How does a protein grip a largely helical surface where acidic side chains sit among arginines and small nonpolar patches? A charge that suits one neighbour may repel the next, and any buried polar group needs a partner. That is the problem this site on a bacterial TetR family transcriptional regulator poses for a nanobody.

Target: MKKKQRLTGAERRIQLMEIGRSVFASKGYEATSIEEVAQQAGVSKPIVYEHFGAKEGLYAAIVDRELEDLVARVSTSIAQGTPRQRFEDAVLAFMAYVKEEPAGFAVLTRDSPTAAARRGLTRVIDDLAQRVSDVFRSEFERAGYPPKVAPIYANALVGMVTQVGHWWAAEGKAFSTENVARHVAALGWMGLRHLPKDPAAPGAKREPRRRS

Starting nanobody: EVQLQASGGGLVQAGGSLRLSCAASGRTSLIYQGAWFRQAPGKEREFVTAIVLYNDSTSYTDSVKGRFTISRDNAKNTVYLEMNSLKPEDTAVYYCATSRRASSSYAASENFYNYWGQGTQVTVSS

Modelled complex:
Amino acid sequence: MKKKQRLTGAERRIQLMEIGRSVFASKGYEATSIEEVAQQAGVSKPIVYEHFGAKEGLYAAIVDRELEDLVARVSTSIAQGTPRQRFEDAVLAFMAYVKEEPAGFAVLTRDSPTAAARRGLTRVIDDLAQRVSDVFRSEFERAGYPPKVAPIYANALVGMVTQVGHWWAAEGKAFSTENVARHVAALGWMGLRHLPKDPAAPGAKREPRRRS
Amino acid sequence: EVQLQASGGGLVQAGGSLRLSCAASGRTSLIYQGAWFRQAPGKEREFVTAIVLYNDSTSYTDSVKGRFTISRDNAKNTVYLEMNSLKPEDTAVYYCATSRRASSSYAASENFYNYWGQGTQVTVSS
Repeated sequence: MKKKQRLTGAERRIQLMEIGRSVFASKGYEATSIEEVAQQAGVSKPIVYEHFGAKEGLYAAIVDRELEDLVARVSTSIAQGTPRQRFEDAVLAFMAYVKEEPAGFAVLTRDSPTAAARRGLTRVIDDLAQRVSDVFRSEFERAGYPPKVAPIYANALVGMVTQVGHWWAAEGKAFSTENVARHVAALGWMGLRHLPKDPAAPGAKREPRRRS
Repeated sequence: EVQLQASGGGLVQAGGSLRLSCAASGRTSLIYQGAWFRQAPGKEREFVTAIVLYNDSTSYTDSVKGRFTISRDNAKNTVYLEMNSLKPEDTAVYYCATSRRASSSYAASENFYNYWGQGTQVTVSS
């Protein structure tokens, strides 16, 4: 039986973005065609172009939405709770995103051939790292740590969680995302809990610099 | 697994004020956007306002701009609606809703929201 299909322009745009996300995630940017997206949506190619202008526009819109969602999930988690809870909840939120939005995660983490899409992704990933760094700067000041090193730790933790997410999506699904998140959070929290104020301070062993 | 409890409704004279609360319990780490919708007798449910919880980005339907203010207290897992200069046309059951995703552009779409509270009645007498 035919079902009623009355989509507003806004609902059509959402549909096209969801379908486009799935195709981009499975085939990559280069192999994806607007014709395939239109065909799966039951619309003509001109309708897709009206909403997005080009394949690049559709891709950029998808990336922007996924980044908004991921940034919101992680930023919310680092803004509330005890320091331990905030870290654990952030890792859990990230892993939940990887599990719940695998197409989104694939789109966000695959190489993009366009400078505009790369620039958008790089800027939002940098924004996420900056937000984590701001939290660490505040915590470091409260604990008497030098706040200027906070970006080092923020980028290290974002990199660690991102790499574990890639591994889990490809190979690690025998473990639940909750289990993975607990292990990653434990590793990061033990490092943060034992963090010396100055790892290079006197009394630390140093290797001689080589002369060239 | 998120439960929402809306409260603060009541009877008020035109020109009066009310403050609604929407307290979330359960797995509140899953919510990233809050909203208020309302349903007047005999009408379809309509969007009133939304807030993106991490950056406080807000949106309002035109008929409430300047009179209603949405806010949140993330430590209490609660979203508020401050309603001022109430009119008889504001009489409705008010529903809070939350989403597992954040999107400013989807804020008015009911299908964007995953969890819904039971309503609280607001009645504005003339």

Residues are numbered sequentially along each chain, not by an antibody scheme. Every structure, gain and loss described here is a computational estimate rather than a measurement. The starting nanobody, which the model cannot place confidently on the target, is the first running best.

## Candidate 1

What happens on changing tyrosine 54 to isoleucine in CDR2 and arginine 100 to threonine in CDR3? By the model, binding becomes less likely. Neither version has a reliable pose, so contacts cannot explain why.

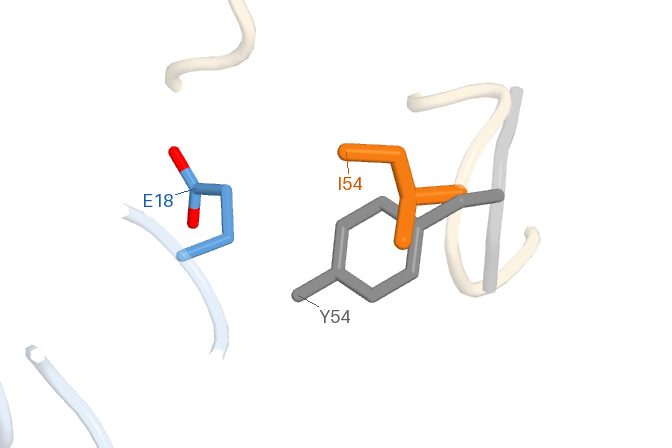
Tyrosine 54 to isoleucine with target Glu18, the old binder overlaid on the new pose (old side chain gray, new orange, target blue). Dashes in these pictures mark polar contacts in a single prediction; a bond that most other predictions lack is treated as absent in the text.

## Candidate 2

How does tyrosine 106 to asparagine, in CDR3, fare? It is predicted to be less likely to bind. Again there is no dependable pose to interpret, and the starting design stays.

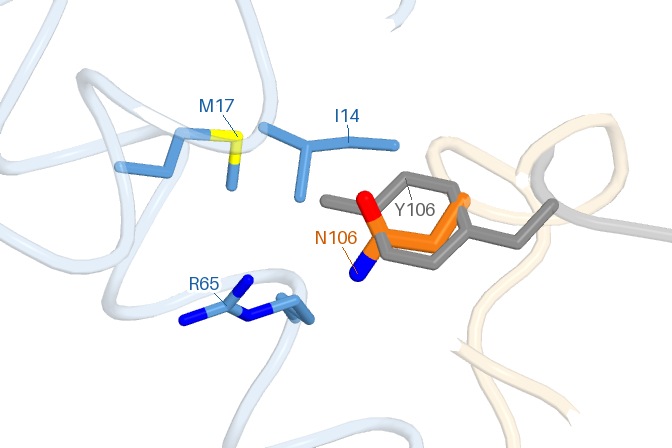
Tyrosine 106 to asparagine, with target Ile14, Met17 and Arg65.

## Candidate 3

What about serine 29 to arginine, in CDR1? The model finds binding more likely, making this the running best. A confident pose appears, with Arg29 forming a salt bridge to target Asp89. The long, positive side chain plausibly provides an anchor that serine cannot.

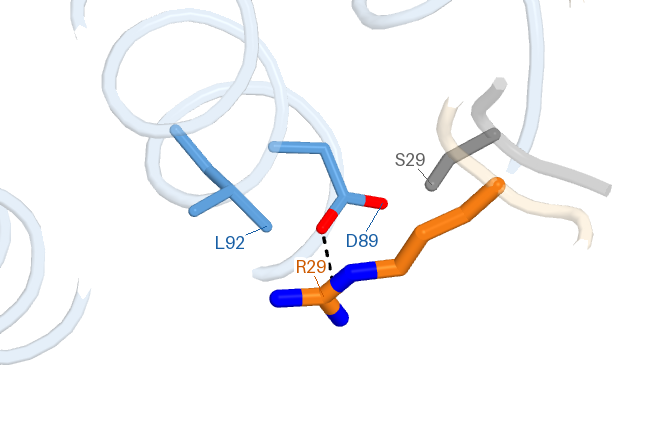
Serine 29 to arginine, with target Asp89 and Leu92.

## Candidate 4

What follows from serine 103 to threonine with serine 109 to arginine, both in CDR3? The predicted chance of binding falls, and both are dropped. Thr103 rests against target Arg65, which serine only grazed. Position 109, previously without a steady partner, meets target Ile14 and pairs with Glu18. However, binder Ser104 loses its hydrogen bond to target Glu68, which may outweigh these additions.

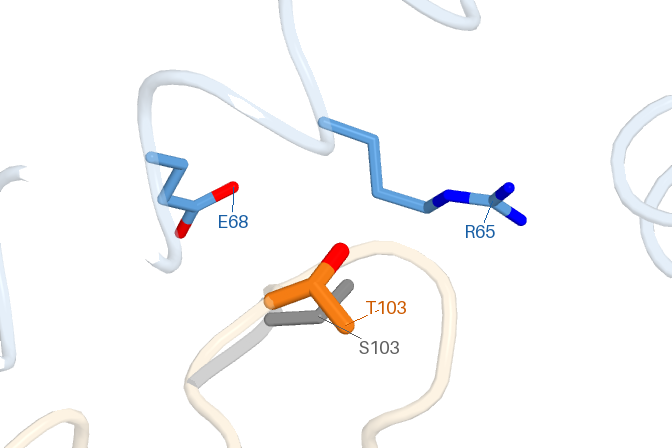
Serine 103 to threonine, with target Arg65 and Glu68.

## Candidate 5

What does arginine 29 to leucine do? Binding is far less likely in the model, so arginine stays. Leucine cannot form the salt bridge to target Asp89, and the pose becomes uncertain, supporting the idea of a charged anchor.

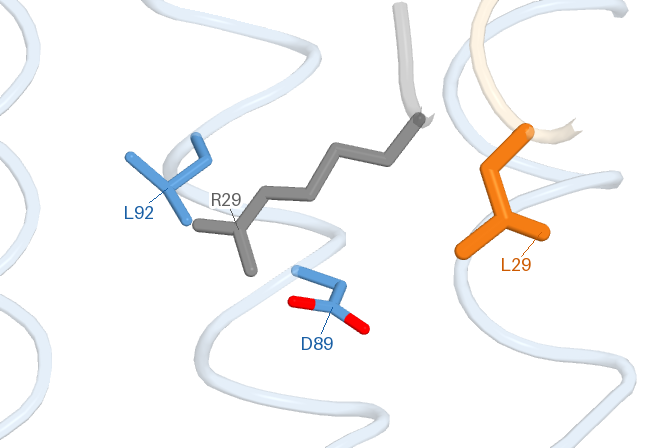
Arginine 29 to leucine, with target Asp89 and Leu92.

## Candidate 6

How do arginine 100 to tyrosine and tyrosine 106 to phenylalanine fare together? The model rates this candidate much less likely to bind, and cannot place it confidently. In the running best, Arg100 pairs with target Glu100 and makes a backbone hydrogen bond to Arg73. Binder Tyr106 lies against target Ile14, Glu18 and Arg65, hydrogen bonding to Glu18. Losing either the charge or the hydroxyl could be responsible.

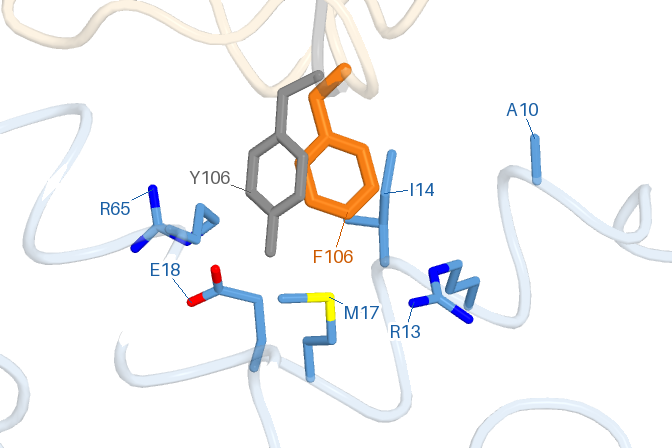
Tyrosine 106 to phenylalanine, overlaid on the earlier pose, with target residues including Ile14, Glu18 and Arg65.

## Candidate 7

And alanine 102 to arginine, in CDR3, with tyrosine 106 to methionine? Predicted binding becomes far less likely, and neither is kept. No reliable pose remains. The backbone of Ala102 hydrogen bonds to target Asp69, perhaps leaving little room for arginine, while methionine lacks tyrosine's hydroxyl.

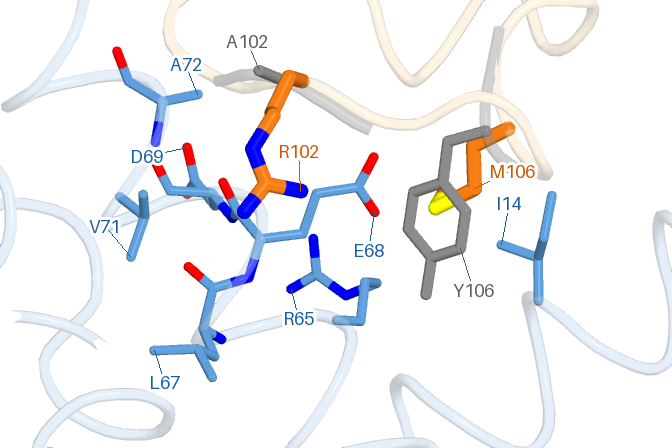
Alanine 102 to arginine and tyrosine 106 to methionine, overlaid on the earlier pose, with target residues including Ile14, Arg65 and Asp69.

## Candidate 8

What comes of serine 103 to leucine with serine 105 to aspartate? This candidate is more likely to bind, by the model, and becomes the running best. Both serines only brushed the target. Now Leu103 packs against target Arg65 and Asp69, while Asp105 forms a salt bridge with Arg65. Together these probably offset the aspartate's closeness to the like charge of target Glu68.

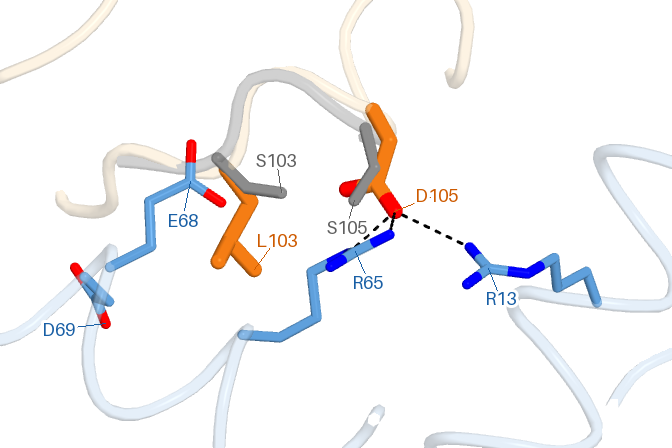
Serine 103 to leucine and serine 105 to aspartate, with target Arg13, Arg65, Glu68 and Asp69.

## Candidate 9

What if alanine 102 to asparagine accompanies leucine 103 to arginine? The modelled likelihood of binding drops sharply, and both are discarded. With no confident pose, neither the backbone bond to target Asp69 nor leucine's packing can be traced. Crowding at binder position 102, or repulsion between the new arginine and target Arg65, might be the cause.

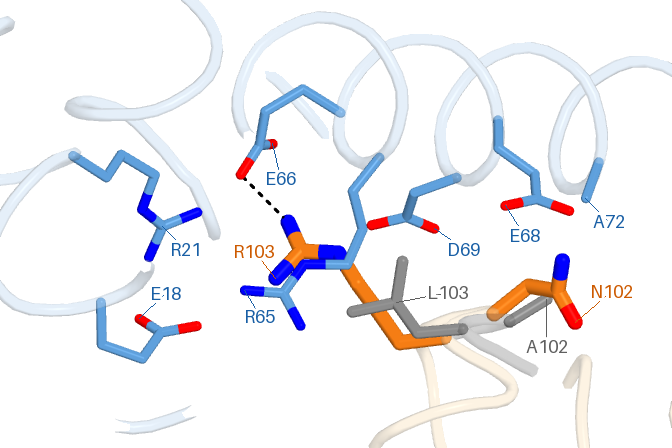
Leucine 103 to arginine and alanine 102 to asparagine, with target residues including Arg65, Glu68 and Asp69.

## Candidate 10

How does arginine 101 to lysine, in CDR3, compare? The model makes binding less likely, so arginine remains. Arg101 forms salt bridges with target Glu66, Asp69 and Glu101, despite nearby Arg21 and Arg73. Lysine keeps only the bridge to Glu101, and binder Ala102 loses its backbone bond to Asp69. Arginine's broad guanidinium group seems better at engaging several acids at once.

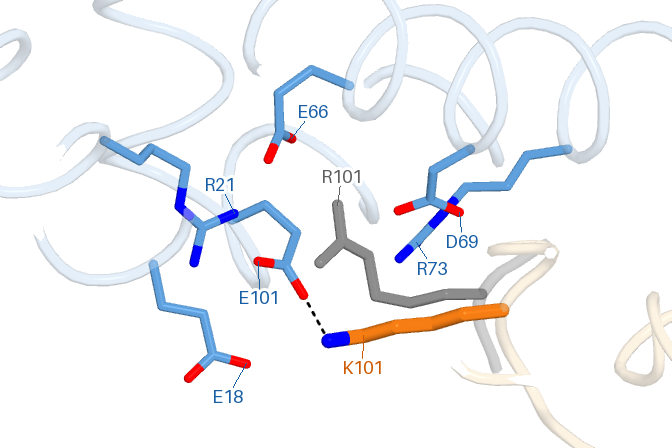
Arginine 101 to lysine, with target residues including Glu66, Asp69 and Glu101.

## Candidate 11

What is the effect of tyrosine 54 to glycine? Binding is predicted to be more likely, and glycine joins the running best. The ring's packing against target Ala72, Ser75 and Thr76 gives way to a backbone hydrogen bond with Thr76. A small residue may let the loop approach the helix more closely.

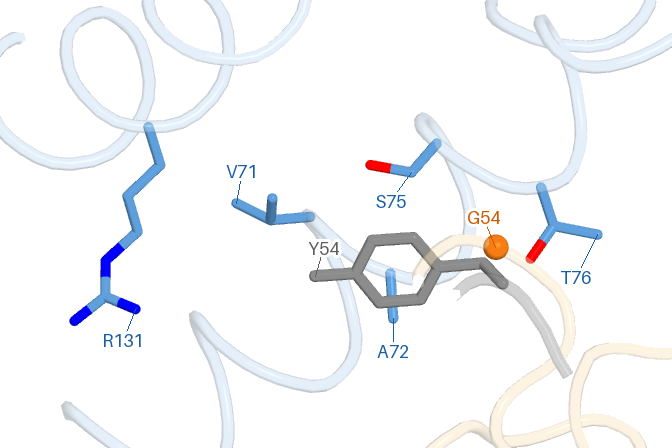
Tyrosine 54 to glycine, with target residues including Ala72, Ser75 and Thr76.

## Candidate 12

Where do alanine 102 to proline and tyrosine 106 to valine lead? To a candidate far less likely to bind, by the model, and without a trustworthy pose. Proline lacks a backbone NH and restricts the loop, possibly disrupting the bond to target Asp69. Valine cannot reproduce tyrosine's hydrogen bonds, which now reach target Glu18 and Arg65. Neither is kept.

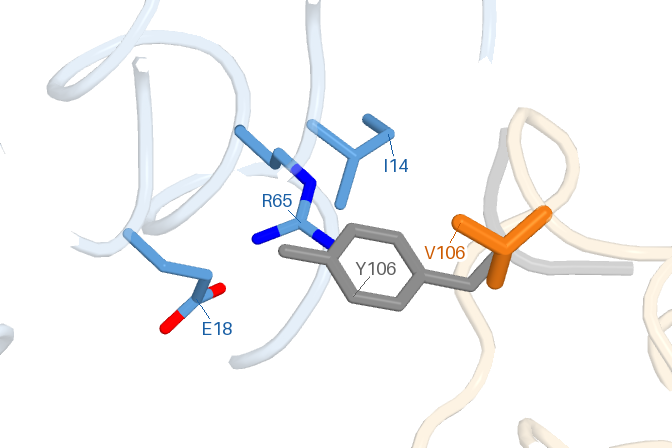
Tyrosine 106 to valine, with target Ile14, Glu18 and Arg65.

## Candidate 13

What about tyrosine 32 to glutamine in CDR1 with leucine 53 to arginine in CDR2? The model considers binding much less likely, and the running best stands. Tyr32 lies across target Arg73, Thr76 and Ala93, whereas Leu53 just skims Thr76. The variant has no clear pose, perhaps through lost aromatic packing or added positive charge.

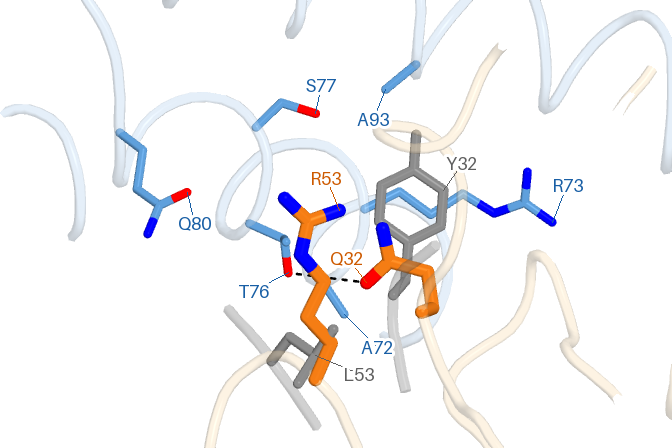
Tyrosine 32 to glutamine and leucine 53 to arginine, with target residues including Arg73, Thr76 and Ala93.

## Candidate 14

How do arginine 29 to methionine and leucine 30 to glutamine perform? They leave the nanobody less likely to bind in the model, and are set aside. Met29 touches target Asp89 but cannot form a salt bridge. Gln30 finds no steady partner where leucine nestled against target Leu92 and Ala96, a nonpolar patch that probably suits an amide poorly.

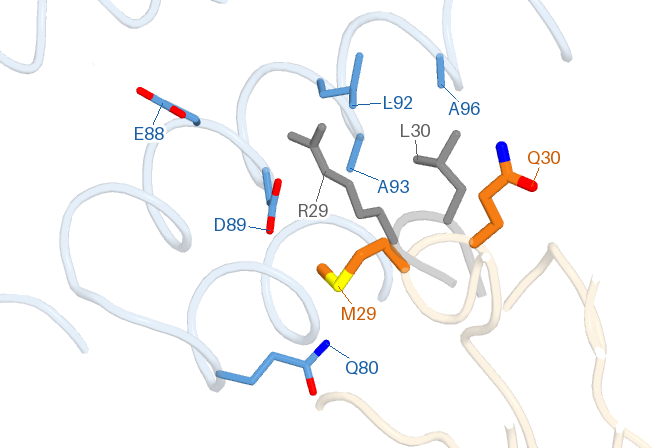
Arginine 29 to methionine and leucine 30 to glutamine, with target residues including Asp89, Leu92 and Ala96.

## Candidate 15

What results from glycine 54 to serine with tyrosine 106 to serine? The predicted chance of binding rises, and both are kept. Ser54 retains the backbone bond to target Thr76 and adds packing against Ala72, Ser75 and Thr76. Ser106 gives up tyrosine's packing and its bond to target Glu18 but still hydrogen bonds to Arg65. Binder Asp105 gains contact with target Ile14, though binder Arg101 now lies near the like-charged target Arg65. Either serine could account for the gain.

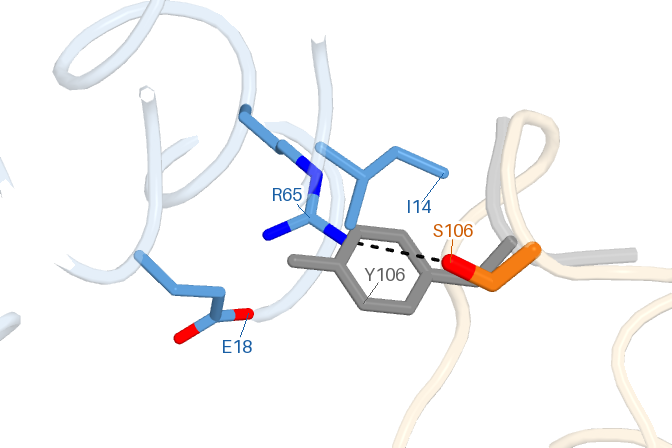
Tyrosine 106 to serine, with target Ile14, Glu18 and Arg65.

## What this target wants

Candidate 15 is the best overall, far more likely to bind than the start by the model, with a confidently predicted interface. It carries Arg29, Ser54, Leu103, Asp105 and Ser106.

Final nanobody: EVQLQASGGGLVQAGGSLRLSCAASGRTRLIYQGAWFRQAPGKEREFVTAIVLSNDSTSYTDSVKGRFTISRDNAKNTVYLEMNSLKPEDTAVYYCATSRRALSDSAASENFYNYWGQGTQVTVSS

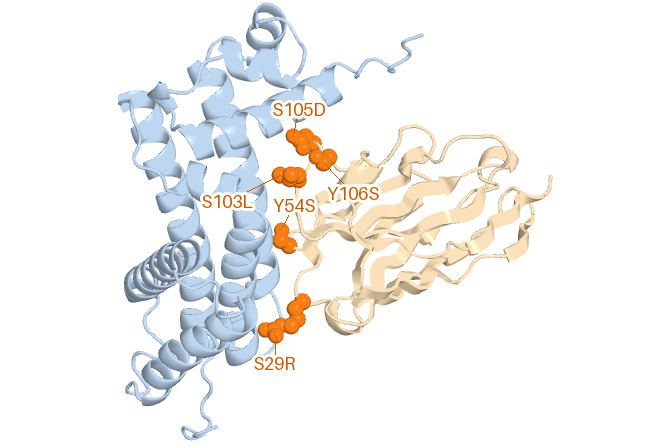
The whole final complex, target pale blue and binder pale orange, with side chains that differ from the start as orange spheres.

The predictions favor arginines facing the target's acids: binder Arg29 at Asp89, Arg100 at Glu100, and Arg101 among Glu18, Glu66, Asp69 and Glu101. Single substitutions support positions 29 and 101 most directly. Untested contacts also link binder Arg27 to target Glu178, and framework Asn74 to target Gln80.

Binder Leu30 supplies nonpolar packing on target Leu92 and Ala96, and Tyr32 an aromatic face on Arg73 and Thr76. Position 54 appears to need a small residue. Around target Arg65, the favored combination is leucine at binder position 103, aspartate at 105 and a hydroxyl-bearing side chain at 106, with Ser104 bonded to target Glu68.

The predictions argue against removing the charge at 29 or using lysine at 101. Replacing Ala102 or putting a nonpolar residue at 106 also looks risky, although those substitutions only ever came in pairs.